Shaping a minibinder for a pyridoxamine 5'-phosphate oxidase domain protein

The binder covers a surface where helices, a loop and adjoining strands meet on the pyridoxamine 5'-phosphate oxidase N-terminal domain-containing protein from Candidatus Woesebacteria. All structures here are models, and every effect on binding is judged from a computed interface, not measured.

Target sequence: MIKDLNKLARKIIQENQYVTIATSDKNGNPWISAVVYAYDKDWNFYFISIPSSKHCQNIKNNKRVVVAIFDSHQLLGEGVGLQIEGEAIMVDIKDTPKVATIYFGRKYPYGKVAHNAGQYIKRFMKKGELYRFYKIRQTTFWMNDPNSKIDLRVEVKL

Starting binder, 65 residues: MSDRDRDRDRNRNGLTPEEEEALREAWAAAMIAMLIDDGYSDEEIEEIVKSEGDPALKRVWEKRQ

Backbone model:
């Protein structure tokens, strides 16, 4: 049952909508941001942001990121979550339609990304600041081990 | 066109006019695909494209027809 940490990790990814991304500038100053994510079959993560935002500027100078995924409404003492190491990069313009299919095609557990297509078109296609997709290529998954009597982090291979 | 000339043509998003148009068309394609996947009819999509008035959206929709 708890032997299948991969199943639990997949459940956590599939049941949440936001990641918290830790980024840093070239001097190591940390920053955290919460963004809506999607993922592909290889467990790369995707999000959308304006390139002038602080986390995107940090990514431009330091692609190494760590993200967290967890449900903050879990019972105290029973909570599990994921810490994921990876590298973030801005998606090339030519790949935008492919990533958009992943991002907007994800079945989000608590709503729809495109409740109002007109609103989304106005938001993402307005003149001025243009949104860009970002890809996080994960390298390592970690989760707390629910079978351990102590708060132990273990690597999970998905 | 030289690399120096291309850099002078970049807007505040760091894009040349050609790159900005490509990005806007990529977004237009994504939005139309999303509408189709959500079950909107051609008539409904046509109405949305018309009401938004975005040139890239019109071009992409017309190419699909």
């Amino acid at each position: 049952m708890i032997k299948d940490l991969n199943k639990l990790a997949r459940k956590i990814i599939q049941e949440n909508q936001y990641v918290t991304i830790a980024t840093s500038d070239k001097n190591g100053n940390p920053w955290i941001s919460a963004v809506v994510y999607a993922y592909d079959k290889d467990w790369n993560f995707y999000f959308i942001s304006i390139p002038s935002s602080k986390h995107c500027q940090n990514i431009k100078n330091n692609k190494r990121v760590v993200v967290a995924i967890f449900d903050s409404h879990q019972l105290l003492g029973e909570g599990v979550g994921l810490q994921i190491e990876g590298e973030a990069i801005m998606v090339d313009i030519k790949d935008t339609p492919k990533v958009a299919t992943i991002y907007f095609g994800r079945k989000y557990p608590y709503g729809k990304v495109a409740h109002n297509a007109g609103q989304y078109i106005k938001r993402f296609m307005k003149k001025g600041e243009l949104y860009r997709f970002y890809k996080i290529r994960q390298t390592t998954f970690w989760m707390n081990d629910p079978n351990s009597k102590i708060d132990l982090r273990v690597e999970v291979k998905l | 066109m030289s690399d120096r000339d291309r850099d002078r043509d970049r807007n505040r998003n760091g894009l040349t006019p050609e790159e900005e148009e490509a990005l806007r068309e990529a977004w237009a394609a994504a939005m139309i695909a999303m509408l189709i996947d959500d079950g909107y009819s051609d008539e409904e999509i046509e109405e949305i494209v018309k009401s938004e008035g975005d040139p890239a959206l019109k071009r992409v929709w017309e190419k699909r027809q």

Each round makes one replacement in the reference, the best design so far, and is compared with it. The starting binder is the first reference.

Round 1. What does W27D, in the binder's second helix, do? Prediction: it is strongly deleterious. The tryptophan lies against target I48, F104, F124, M125, Y131 and F133 and hydrogen-bonds to the Y131 backbone. With aspartate, the complex cannot be modelled with confidence. A short, charged side chain probably leaves this hydrophobic pocket unfilled and is costly to bury.

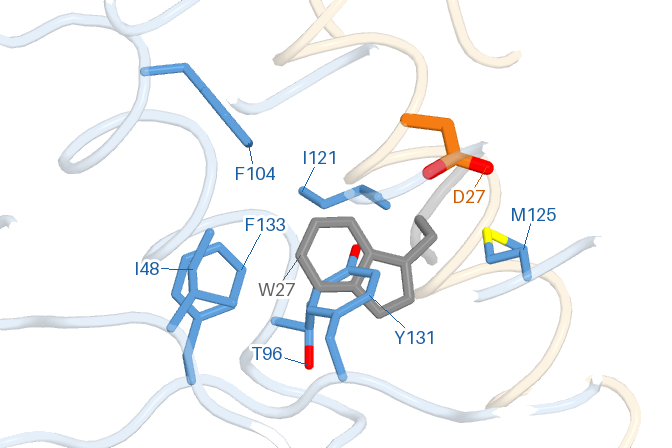
W27D beside target F104, Y131 and F133, with the old side chain gray, the new one orange and target residues blue. Only one of the repeated predictions is pictured each time, with dashes for its possible hydrogen bonds; the text goes by what most predictions agree on, which may be fewer bonds.

Round 2. How does L23T, a turn earlier in that helix, compare? Prediction: the variant binds more weakly. Leucine rests on target I93, L130 and R132, whereas threonine keeps only the first two. Binder L15 picks up target L130, but the smaller, more polar threonine seems to cover this patch less well.

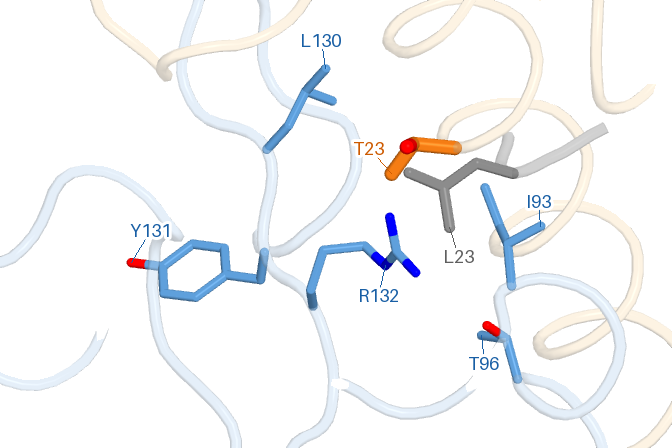
L23T with target I93, L130 and R132.

Round 3. What follows from I48F in the binder's third helix? Prediction: it ranks lower. The isoleucine only grazes target I121, and phenylalanine makes no lasting target contact. Binder W27 gains I121 but loses its hydrogen bond, while binder L35 leaves target A117 and binder E52 leaves I121. The larger ring may act indirectly, by shifting the binder's helices.

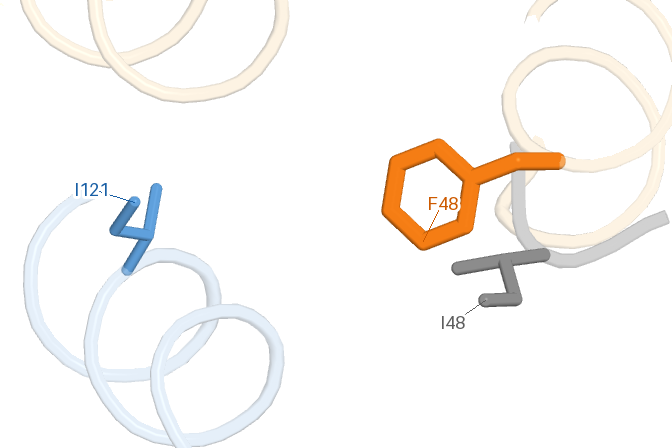
Binder replacement I48F near target I121.

Round 4. How does the second helix respond to R24D? Prediction: binding is greatly diminished. Arginine donates a hydrogen bond to the backbone of target M125, and the aspartate variant has no dependable placement on the target. Aspartate likely lacks both the reach and the donor groups for that bond, and the nearby target K126 and K127 do not rescue it.

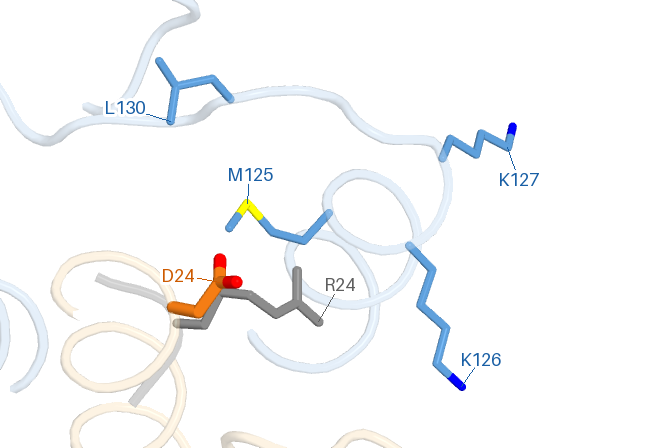
R24D with target M125, K126 and K127.

Round 5. What is the effect of A26K, also in the second helix? Prediction: this is a far poorer binder. Alanine sits against target T96 and P97, while lysine yields no trustworthy model of the complex. The helices probably approach too closely here to admit a long, charged side chain.

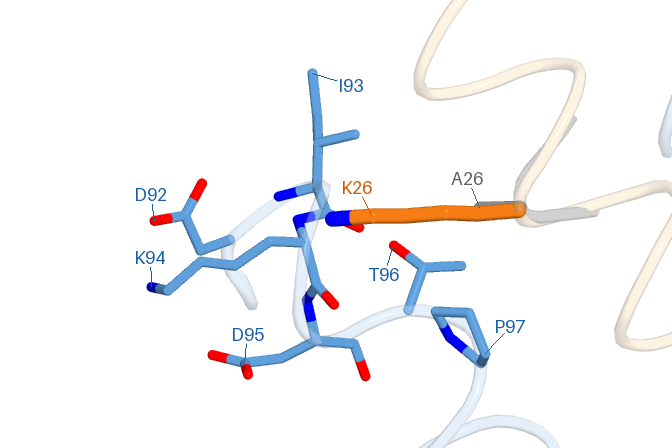
A26K overlaid on the earlier design's pose, with target T96 and P97.

Round 6. How does D54Y, in the loop before the binder's fourth helix, fare? Prediction: it ranks much lower. Aspartate just brushes target M125, yet with tyrosine the binding arrangement becomes uncertain. So light a contact does not explain the loss. The aspartate may stabilize the start of the next helix, or the ring may crowd the target.

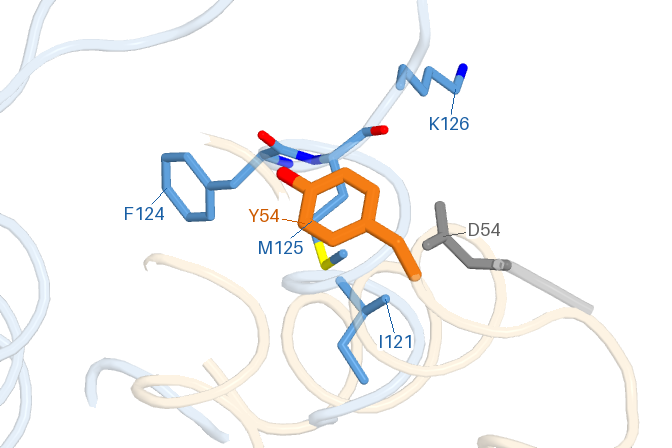
D54Y overlaid on the earlier design's pose, near target I121, F124 and M125.

Round 7. What does L57W do in the fourth helix? Prediction: it diminishes binding. Leucine and tryptophan both lean on target I121, and binder R24 gains packing against target M125. These contacts leave the decline unexplained, although the bulky ring may fit poorly among the binder's helices.

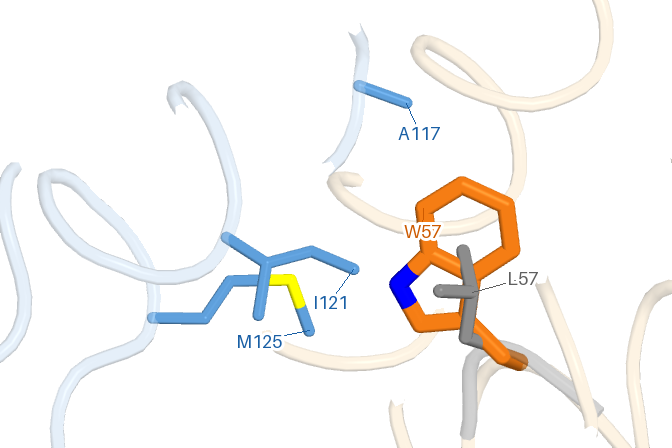
L57W with target A117, I121 and M125.

Round 8. Where does R24N rank? Prediction: far below the reference. Arginine's bond to the target M125 backbone gives way to a complex with no reliable pose. Asparagine is uncharged and can donate hydrogen bonds, so negative charge alone cannot account for round 4. Short length is a plausible shared cause.

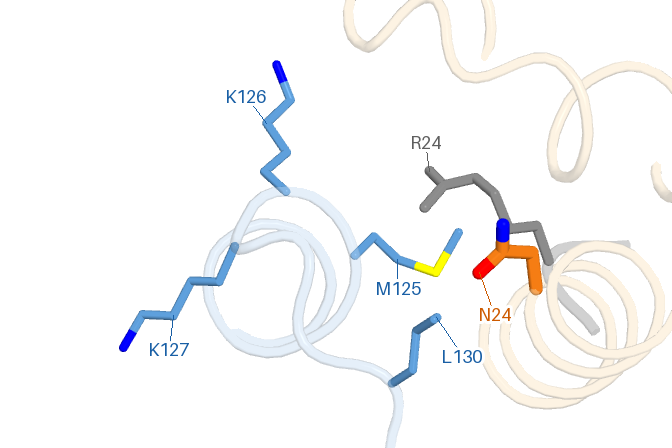
R24N with target M125, K126 and K127.

Round 9. What comes of L23Y? Prediction: the replacement is deleterious. Tyrosine keeps leucine's contacts with target I93, L130 and R132, adds T96, and hydrogen-bonds to the Y131 backbone. Binder L15 and D38 also reach target I93 and K112, respectively. However, binder W27 loses its own bond to Y131 and its contact with M125. The tyrosine may unsettle its neighbour, so added contacts need not mean a better fit.

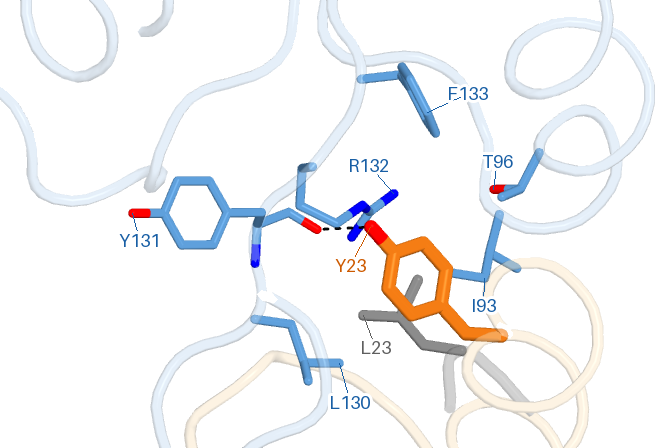
L23Y with target I93, T96, L130, Y131 and R132.

Round 10. How does R24E compare with the reference? Prediction: it binds more weakly, though the drop is smaller than with aspartate or asparagine. Glutamate gives up the bond to target M125 and only skims K127. Elsewhere, binder R12 bonds to the target G128 backbone, and binder L15 and A29 meet target L130 and P97. Together, the variants suggest that this position values both length and a hydrogen-bond donor.

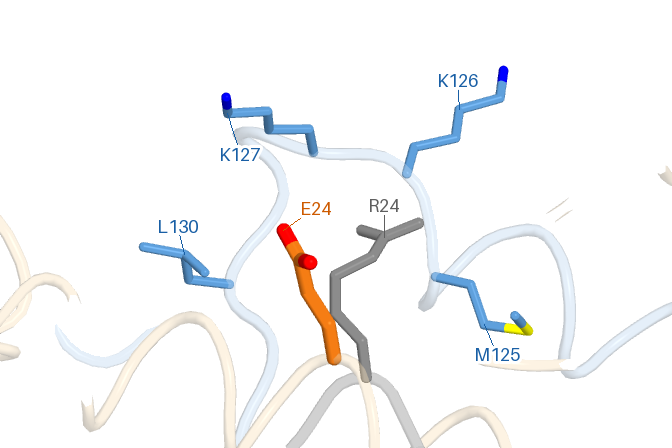
R24E with target M125, K126, K127 and L130.

Round 11. What does A22Y, in the second helix, bring? Prediction: it boosts binding, and the variant becomes the reference. Alanine hardly reaches target I93, whereas tyrosine lies against I93, K94 and P97. Its ring probably covers nonpolar surface that was left open. The interface also adjusts: binder L23 trades target I93 for T96, R24 bonds to the target K126 backbone, and A30 meets target F104. Binder W27 and L35 let go of target M125 and A117.

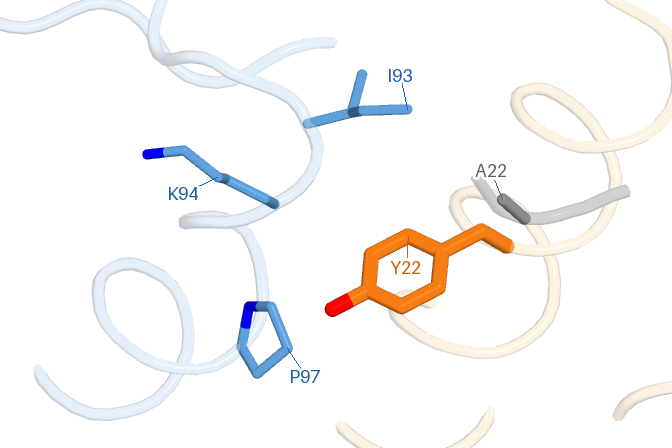
A22Y with target I93, K94 and P97.

Round 12. With Y22 in place, what does L23F do? Prediction: it is neutral, so leucine stays. Phenylalanine keeps target T96, L130 and R132 and adds I93. Binder N13 gains bonds to the target G128 and L130 backbone, while W27 loses its bond to Y131. A ring evidently can fit here. Tyrosine's hydroxyl may have been the difficulty in round 9, but the reference has changed since then.

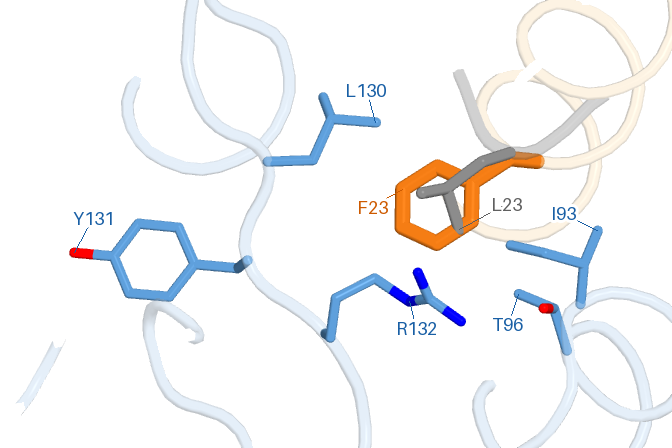
L23F with target I93, T96, L130 and R132.

Round 13. Does E20L, early in the second helix, matter? Prediction: it ranks level with the reference and is not kept. Glutamate lightly touches target G128 and L130, and leucine only skims L130. Although some contacts shift elsewhere, this edge position probably buries too little surface to reward a hydrophobic side chain.

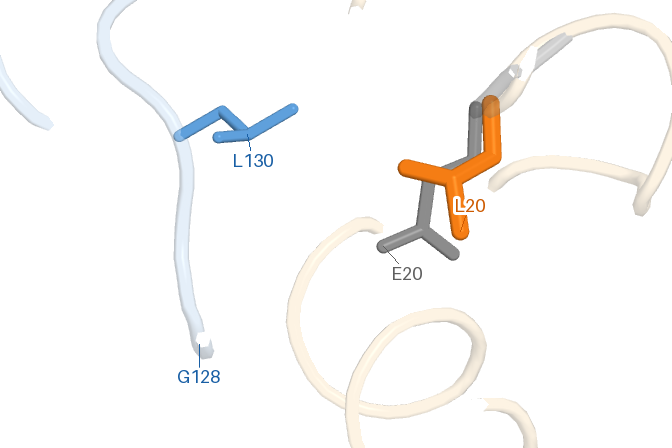
E20L with target G128 and L130.

Round 14. How does E52L, in the third helix, turn out? Prediction: it binds more tightly, and the design carrying both Y22 and L52 becomes the reference. Glutamate contacts target G118 and K122, while leucine settles on I121 and K122. Binder M34 also gains I121, and binder L23 regains target I93. Leucine likely suits the isoleucine and the lysine's hydrocarbon stem better than a charged group does.

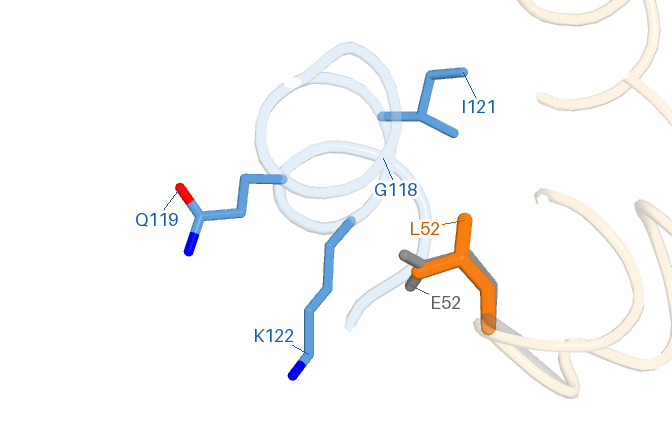
E52L with target G118, I121 and K122.

Round 15. What happens with W27F? Prediction: binding is about unchanged, and tryptophan is retained. Phenylalanine holds on to target I48, F124, Y131 and F133, exchanges F104 for T96, and cannot make the side-chain bond to the Y131 backbone. Binder R24 also swaps its bond to target K126 for packing on M125. Set beside round 1, this suggests that filling the pocket with a ring matters more than the hydrogen bond.

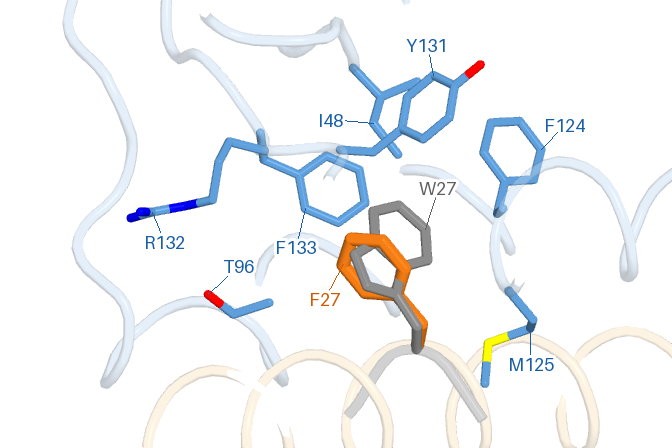
W27F with target I48, T96, F124, Y131 and F133.

Round 16. What does the charge reversal K50E do in the third helix? Prediction: it is neutral, and the reference stands. Neither lysine nor glutamate keeps any contact with the target, which probably explains why the charge makes little difference.

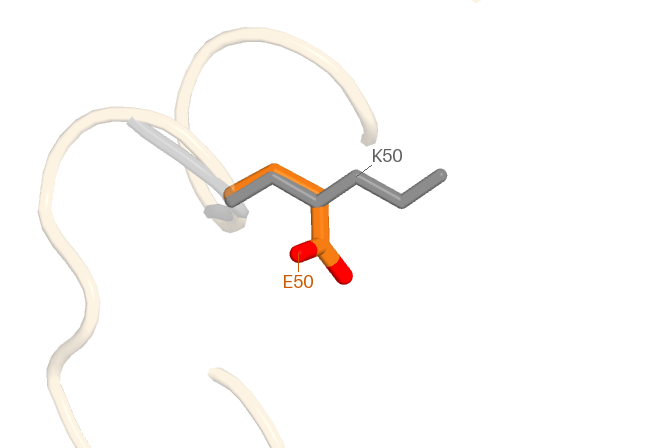
K50E, with no target residue near enough to be drawn.

The best design overall is the one from round 14, carrying A22Y and E52L. It ranks far above the starting binder, and its interface is predicted with confidence.

Final binder: MSDRDRDRDRNRNGLTPEEEEYLREAWAAAMIAMLIDDGYSDEEIEEIVKSLGDPALKRVWEKRQ

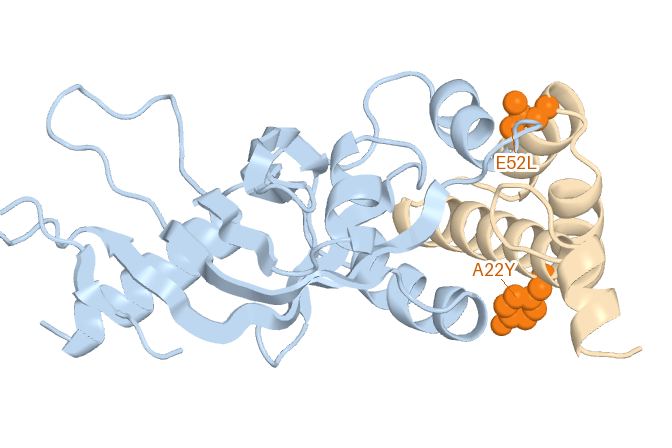
The final complex, with the target pale blue, the binder pale orange and the side chains that differ from the start as orange spheres.

What does this target want from a binder? The predictions favor a second helix that sets an aromatic ring at position 27 into the pocket of target I48, F124, Y131 and F133. Around it, they favor leucine or phenylalanine at 23 against target L130 and R132, a small residue at 26 against T96 and P97, and arginine at 24 to reach the backbone around M125 and K126. Tyrosine at 22 extends the modelled interface over target I93 and K94, and leucine at 52 joins binder M31, M34 and L35 around target I121.

The predictions argue against aspartate at 27, lysine at 26, threonine or tyrosine at 23, and short or acidic side chains at 24. They also disfavor the aromatic replacements tried at binder positions 48, 54 and 57, even where the original residue scarcely meets the target. Positions 20 and 50 appear tolerant, with no predicted gain from the replacements tried.